# Designing a minibinder against a bacterial GIY-YIG nuclease family protein

A phenylalanine on a target helix marks this site, with polar residues on one side and a proline-containing loop on the other. The target is a bacterial GIY-YIG nuclease family protein, and the binder has 66 residues. All structures and outcomes here are computed, not measured, and real binding may differ.

Target: MDSARKKELKNAYKSKPVTGGICCIRCSGNQRLLIKATEDIESLRNRFNFAMVTKTCPDPSMRDEWAKYGGESFSFEVLEEIRKGEDQTEKEFSDDINDLYTMWLEKCQQCDLR

Starting binder: SEEELKELIEEAVQGPTKKVAEELLQYVRDKIIKDPKNRDYYKILFIYSKKFFKNEGIEVEIELPQ

Here is the predicted structure of the unmutated complex.
Amino acid sequence: MDSARKKELKNAYKSKPVTGGICCIRCSGNQRLLIKATEDIESLRNRFNFAMVTKTCPDPSMRDEWAKYGGESFSFEVLEEIRKGEDQTEKEFSDDINDLYTMWLEKCQQCDLR
Amino acid sequence: SEEELKELIEEAVQGPTKKVAEELLQYVRDKIIKDPKNRDYYKILFIYSKKFFKNEGIEVEIELPQ
């Protein structure tokens, strides 16, 4: 194993900066959005991509859309990012994400009420 | 069984764990050996699945058969 490959393995092993935030899964067939909060956007995206490659519905709550419109109608979007601060505890980070999630849910409900 | 594979994939999509990774990769590896008609499909699935789990910080000691 040469130094370039060894460096790649070390980078995969090292803890990366983690960016959390608010994402959604969109079905273009009916424009439904499923808003999702996560402490790790990269992980959530990775799971969505694996669902697409394996032709698997990415969330149980969207099974009807999956059956009706198919996997090609599904997309993943990042709505807002938030990075954990150096002095921030895990709980404080989670609380910030949950606050952001609530704001996004309210924003989407206001649109629906019209 | 095919139903078992589908359930493992769904579980991995919802929240990957080392246990799910081991079961899924072992199942697919066994299929590569035991179902030569579909070997190319199962090899591709093995490669994508192992990459997926590695991206989630999960490494398992199950290798693609020769």
């Amino acid at each position: 194993m040469d130094s370039a490959r060894k460096k790649e393995l070390k980078n995969a092993y090292k803890s990366k900066p983690v960016t959390g935030g608010i994402c959604c899964i969109r079905c273009s067939g009916n424009q439904r959005l499923l808003i999702k909060a996560t402490e790790d956007i990269e992980s959530l995206r990775n799971r969505f991509n694996f669902a697409m490659v394996t032709k698997t519905c990415p969330d149980p709550s969207m099974r009807d859309e999956w059956a009706k419109y198919g996997g090609e109608s599904f997309s993943f979007e990042v709505l807002e990012e938030i990075r954990k601060g150096e002095d921030q505890t895990e709980k404080e980070f989670s609380d910030d994400i949950n606050d952001l999630y609530t704001m996004w849910l309210e924003k989407c409900q206001q649109c629906d009420l019209r | 069984s095919e139903e078992e594979l589908k359930e493992l994939i769904e579980e991995a999509v919802q929240g990957p764990t080392k246990k799910v990774a081991e079961e899924l990769l072992q199942y697919v590896r066994d299929k590569i050996i035991k179902d030569p008609k579909n070997r190319d499909y199962y090899k591709i699935l093995f490669i994508y699945s192992k990459k997926f789990f590695k991206n989630e910080g999960i490494e398992v000691e199950i290798e693609l058969p020769q």

Each mutant is built from and compared with the current lead, the best binder so far.

## Q14N and F52L

Q: In binder helix 1, Q14 hydrogen-bonds with target R47 and P58 and touches P60. In helix 3, F52 lies against target N46, R47 and F50. What do Q14N and F52L do?

A: Predicted affinity falls sharply. N14 keeps only target P60, and L52 loses target N46. Shorter side chains may reach less well, but this pair cannot apportion blame.

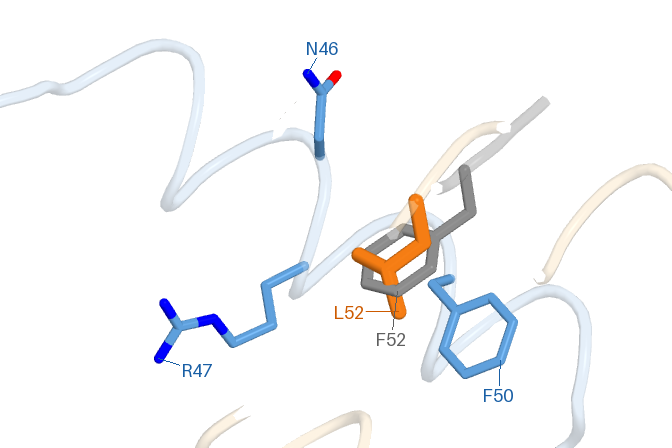
F52L beside target N46, R47 and F50, with the old side chain gray, the new one orange and target residues blue. These views use one predicted model apiece and draw its polar contacts as dashes; the text goes by what most predictions agree on, which may be fewer bonds.

## Q14N and F52Y

Q: What if Q14N instead accompanies F52Y, which keeps a ring at the position facing target F50?

A: Computed binding again drops steeply, with no reliable pose. The shared Q14N is a suspect, though it is never tested alone.

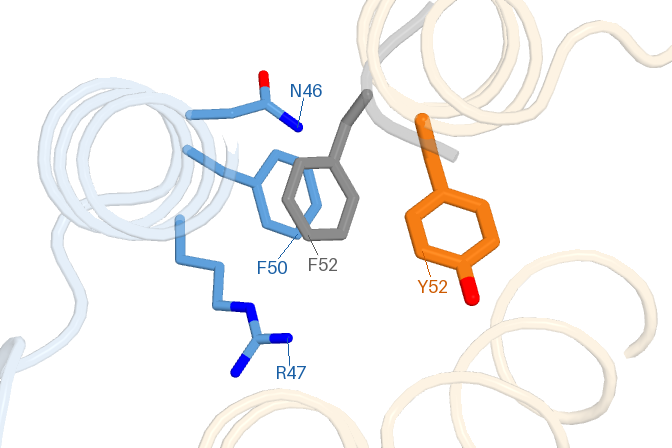
F52Y overlaid on the earlier pose, with target N46, R47 and F50.

## I9V

Q: Binder I9, in helix 1, rests on target T54 and T56. Does I9V, one carbon smaller, matter?

A: The mutant is predicted to bind far worse. V9 keeps both threonines and adds target F50, but binder F52 and E56 lose hydrogen bonds to target N46. A changed fit here may disturb helix 3.

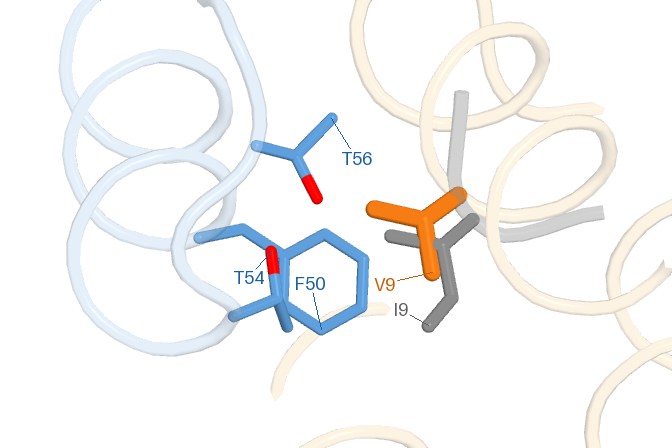
I9V with target F50, T54 and T56.

## E56A

Q: Binder E56, in helix 3, hydrogen-bonds to target S43 and N46 and forms a salt bridge with R47. What follows from E56A?

A: Predicted binding is greatly reduced. A56 makes no lasting contact and the pose moves, suggesting that glutamate helps position the binder.

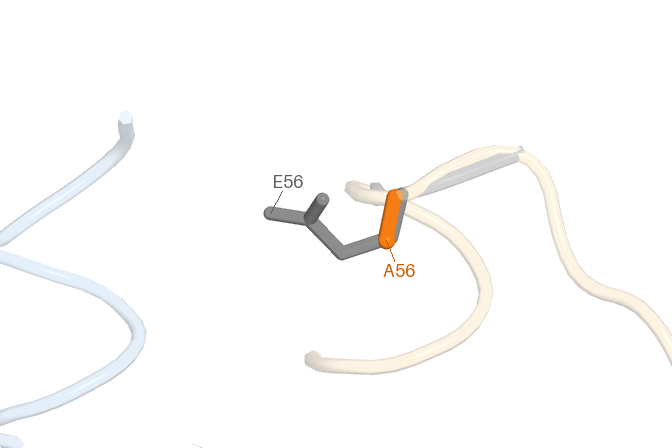
E56A with the old binder overlaid on the new pose and no target residue near enough to draw.

## L45E and Y48L

Q: In binder helix 3, L45 grazes target T54 and Y48 leans on target V53. How do L45E and Y48L fare?

A: This is expected to be a much weaker binder. No dependable pose emerges, so the added charge and the new leucine both remain suspects.

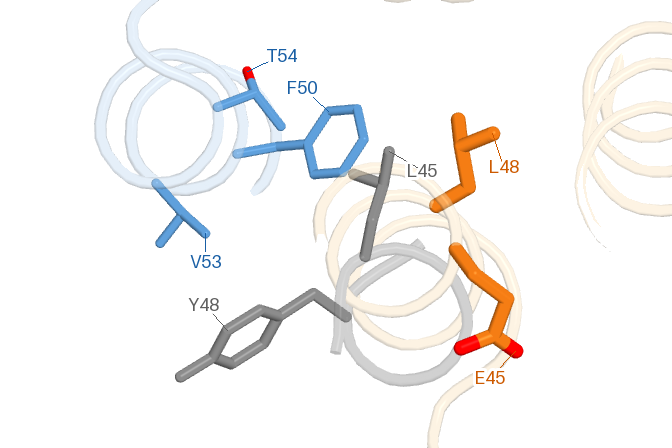
Y48L and L45E overlaid on the earlier pose, with target F50, V53 and T54.

## I9L and Y48I

Q: What happens when I9L and Y48I alter the contacts with target T54, T56 and V53?

A: Computed binding goes down a long way, and the placement is uncertain. Keeping both positions hydrophobic is apparently not enough.

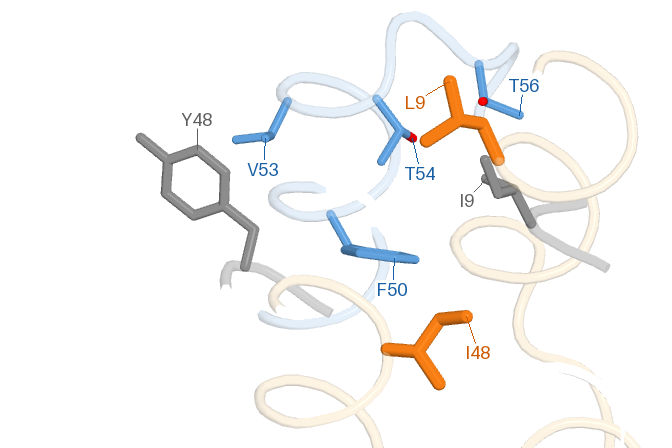
I9L and Y48I overlaid on the earlier pose, with target F50, V53, T54 and T56.

## F52Y

Q: Alone, F52Y adds a hydroxyl to the ring lying against target N46, R47 and F50. What is the effect?

A: Predicted affinity falls. Y52 touches the same residues but loses the backbone hydrogen bond to target N46. The hydroxyl may fit awkwardly.

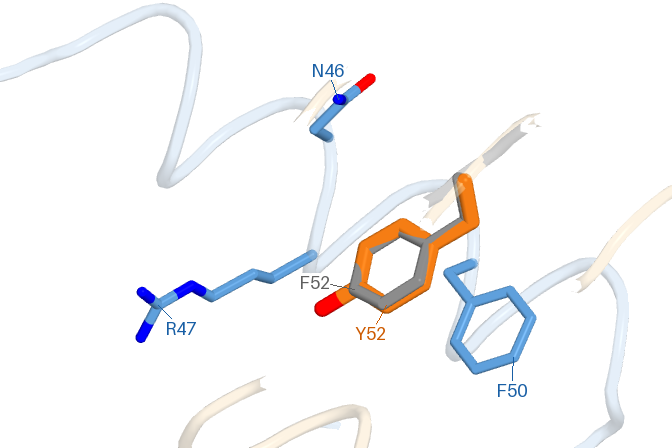
F52Y with target N46, R47 and F50.

## Q14F and F52V

Q: Q14F replaces the amide beside target P58 and P60, while F52V removes the ring beside target F50. What results?

A: The mutant is predicted to bind worse. F14 spreads over target P58, D59, P60 and R63 but loses glutamine's hydrogen bonds, and V52 retains only target F50. The added packing seems not to repay those losses.

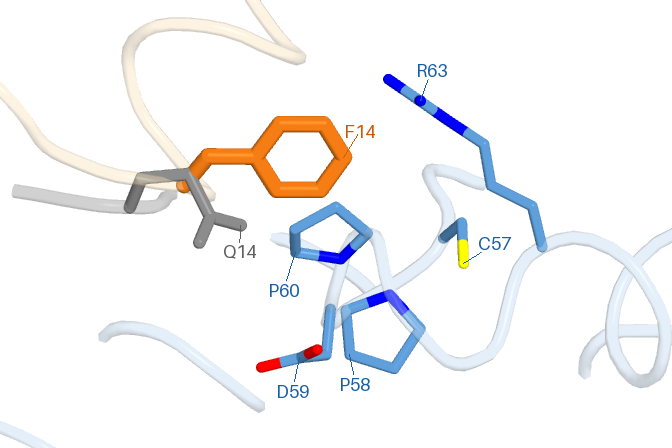
Q14F with target C57, P58, D59, P60 and R63.

## F52I

Q: Can F52I stand in for the ring against target N46, R47 and F50?

A: Predicted binding is sharply reduced. Like valine, I52 reaches only target F50. Branching next to the backbone probably gives the wrong shape to cover all three.

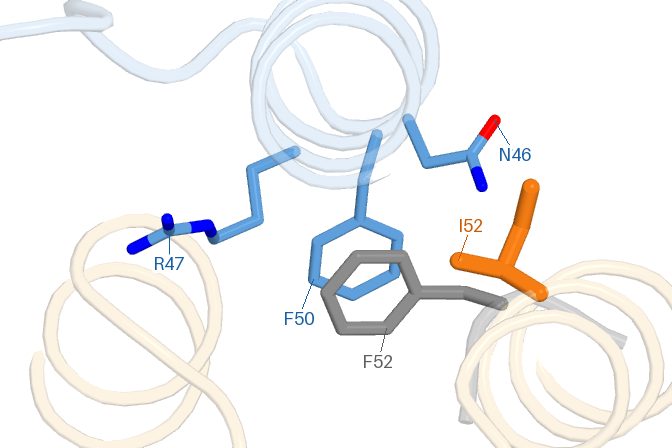
F52I with target N46, R47 and F50.

## E10I and E56F

Q: Binder E10, in helix 1, touches target T56, and binder E56 faces target S43, N46 and R47. What do E10I and E56F bring?

A: Computed binding plunges, leaving no trustworthy pose. Phenylalanine cannot supply glutamate's polar bonds, though E10I may contribute too.

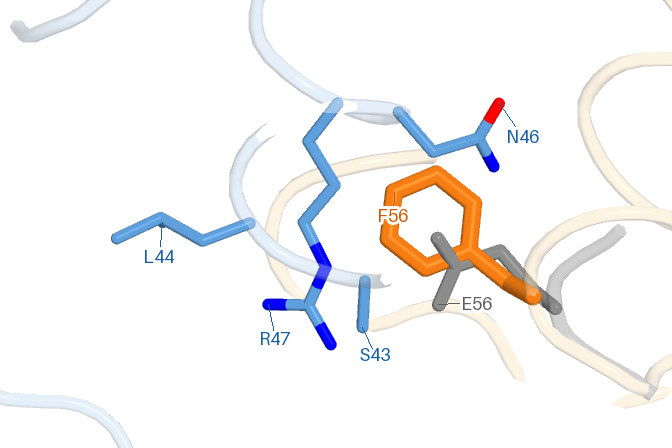
E56F overlaid on the earlier pose, with target S43, L44, N46 and R47.

## P16S

Q: Binder P16, in a loop, sits against target R47. How does P16S perform?

A: It is expected to be a weaker binder. S16 has no steady contact, and binder F52 loses its hydrogen bond to target N46. Proline likely provides both a packing surface and a stiffer loop.

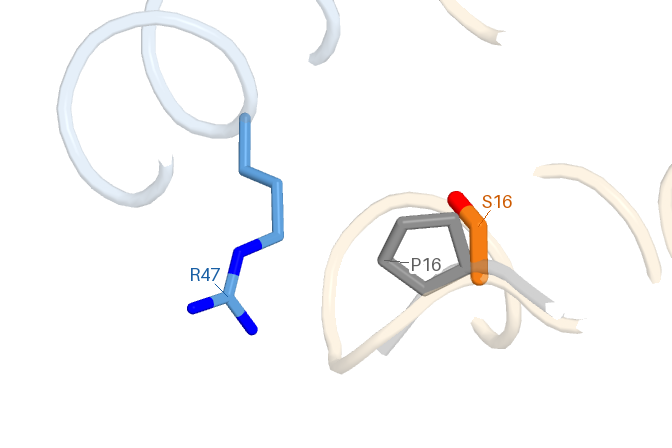
P16S with target R47.

## E56N

Q: What about E56N, a shorter, neutral but still polar partner for target S43, N46 and R47?

A: Predicted affinity falls steeply. N56 keeps only the hydrogen bond to target S43, so polarity without glutamate's reach and charge appears insufficient.

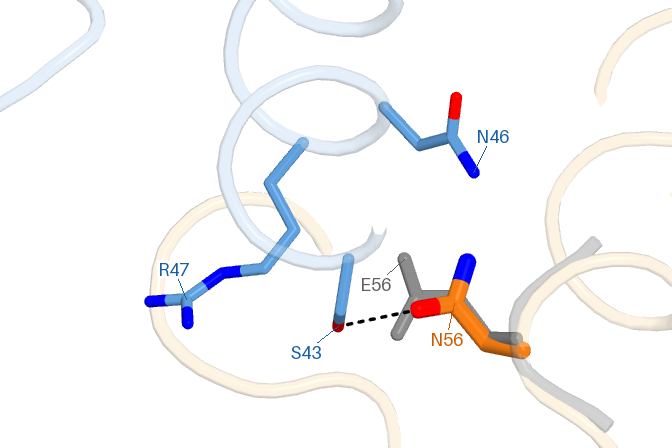
E56N with target S43, N46 and R47.

## S49D and E56K

Q: Binder S49, in helix 3, touches target F50, and binder E56 pairs with target R47. What do S49D and E56K do?

A: The mutant is predicted to bind much worse and has no clear pose. An acid against an aromatic ring and a lysine near arginine could each be costly.

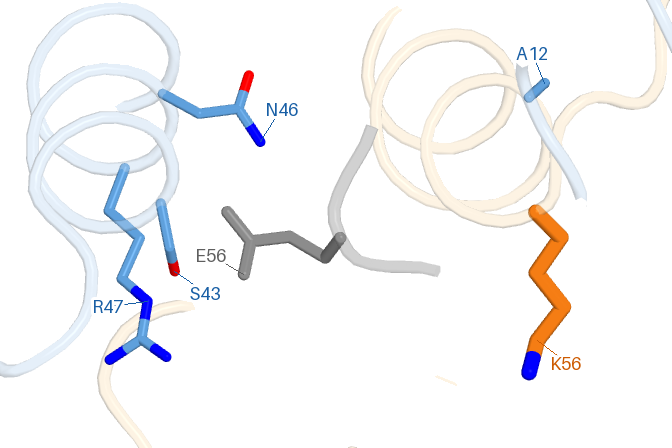
E56K overlaid on the earlier pose, with target A12, S43, N46 and R47.

## S49K

Q: How does S49K alone affect the contact with target F50?

A: Computed binding goes far down, and no pose is convincing. A long, charged side chain may not fit where serine does.

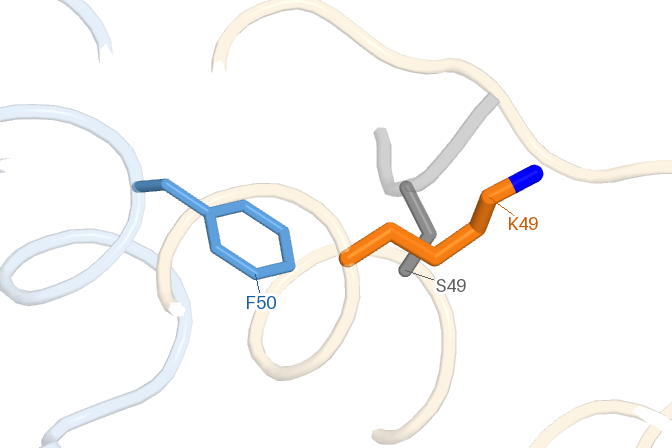
S49K overlaid on the earlier pose, with target F50.

## F52L

Q: What does F52L do by itself against target N46, R47 and F50?

A: Predicted binding is essentially unchanged, and the current lead stays. L52 touches all three, apparently imitating the ring better than isoleucine does. This points to Q14N, alone or in combination, as the problem in the first mutant.

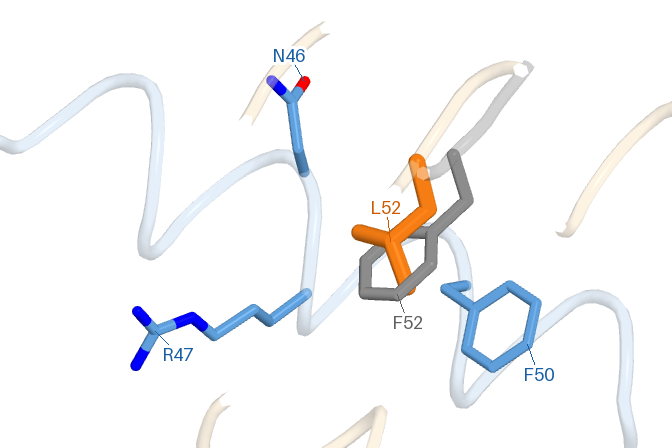
F52L with target N46, R47 and F50.

## Y48T

Q: Binder Y48 leans on target V53. What comes of the much smaller Y48T?

A: Predicted affinity rises, and this becomes the current lead. T48 touches target F50 instead of V53. A compact side chain may let helix 3 settle against that ring.

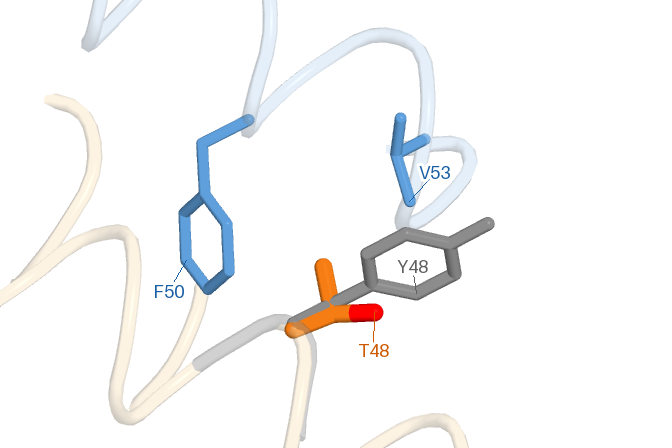
Y48T with target F50 and V53.

## E10A and F52L

Q: With binder T48 carried forward, E10A trims a contact with target T56 and F52L replaces the ring beside target F50. What happens?

A: Predicted binding is heavily reduced, with the pose in doubt. F52L was tolerated earlier, making E10A the likelier cause, although the background now differs.

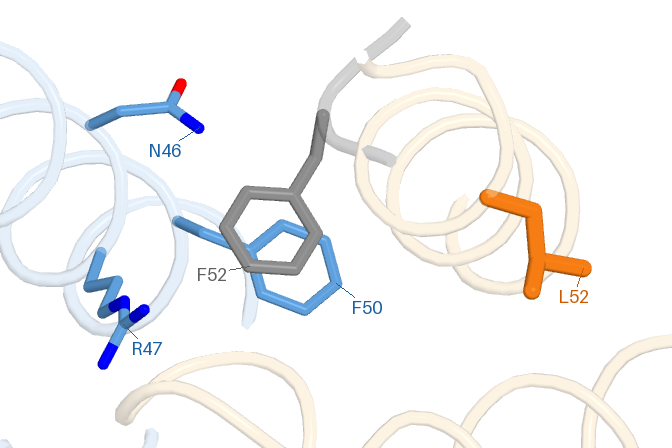
F52L overlaid on the earlier pose, with target N46, R47 and F50.

## I9L

Q: I9L keeps the size of the residue on target T54 and T56 but moves its branch. Does that matter?

A: The mutant is expected to be a far weaker binder and lacks a credible pose. Together with I9V, this suggests that isoleucine's exact shape counts.

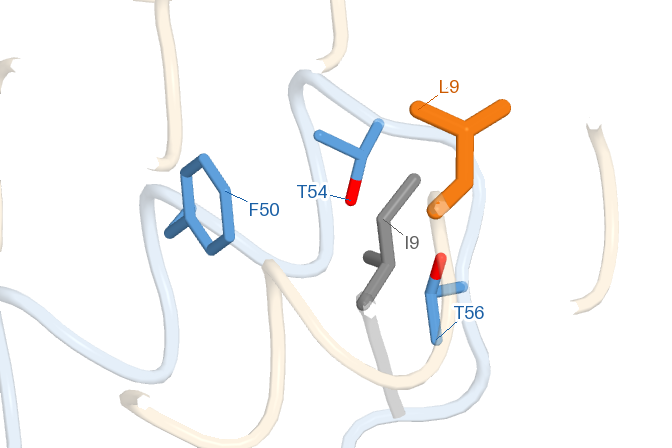
I9L overlaid on the earlier pose, with target F50, T54 and T56.

## V13I and E61P

Q: Binder V13, in helix 1, touches target A51 and P58, while binder E61, in a loop, has no stable contact. What do V13I and E61P do?

A: Computed binding goes up, and both substitutions are kept. I13 adds target T56 and a backbone hydrogen bond to target R47, while P61 stays off the interface. Binder E10 gains a salt bridge with target R63, and binder E56 loses its bridge with target R47. Fuller packing or a stiffer loop could explain the gain, but neither substitution is isolated.

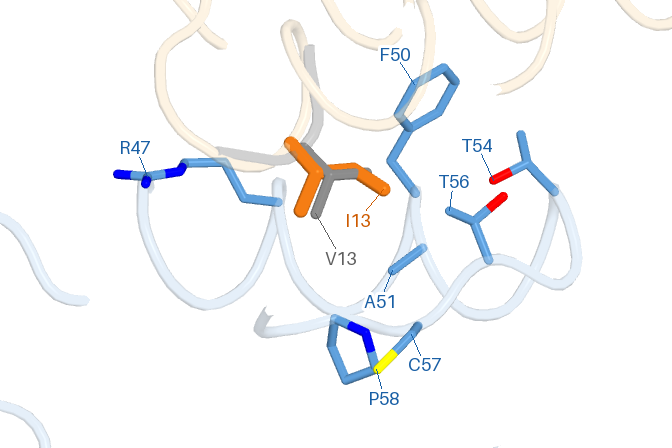
V13I with target R47, F50, A51, T54, T56, C57 and P58.

## What this target wants

The best design carries V13I, Y48T and E61P. It has a confidently modelled interface and is predicted to bind better than the start.

Final binder: SEEELKELIEEAIQGPTKKVAEELLQYVRDKIIKDPKNRDYYKILFITSKKFFKNEGIEVPIELPQ

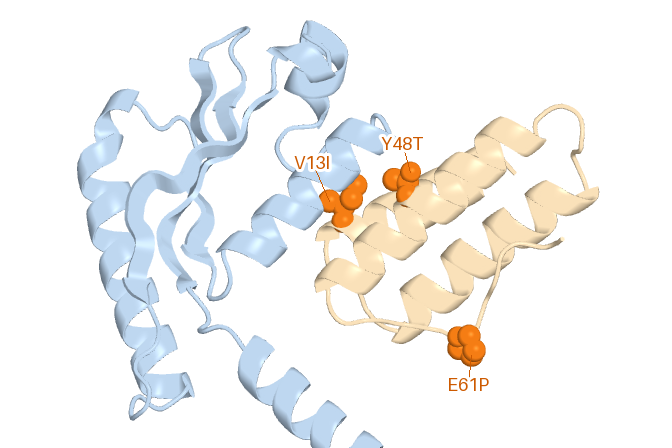
The final complex, with the target pale blue, the binder pale orange and the changed side chains as orange spheres.

Around target F50, the predictions favor small binder residues, T48 and S49, alongside phenylalanine at 52, where leucine is also tolerated. At the target's polar patch of S43, N46 and R47, they favor binder E56, supported by N55 and P16.

Along binder helix 1, they favor I9 on target T54 and T56, and Q14 hydrogen-bonding with target R47 and P58. Mutants that change several positions give more tentative support to binder I13 against target A51, T56 and P58, and binder E10 near target R63.

The predictions argue against valine or leucine at binder position 9, serine at 16, lysine at 49, isoleucine or tyrosine at 52, and every tested replacement of E56. Even substitutions that look conservative can carry a large predicted cost here.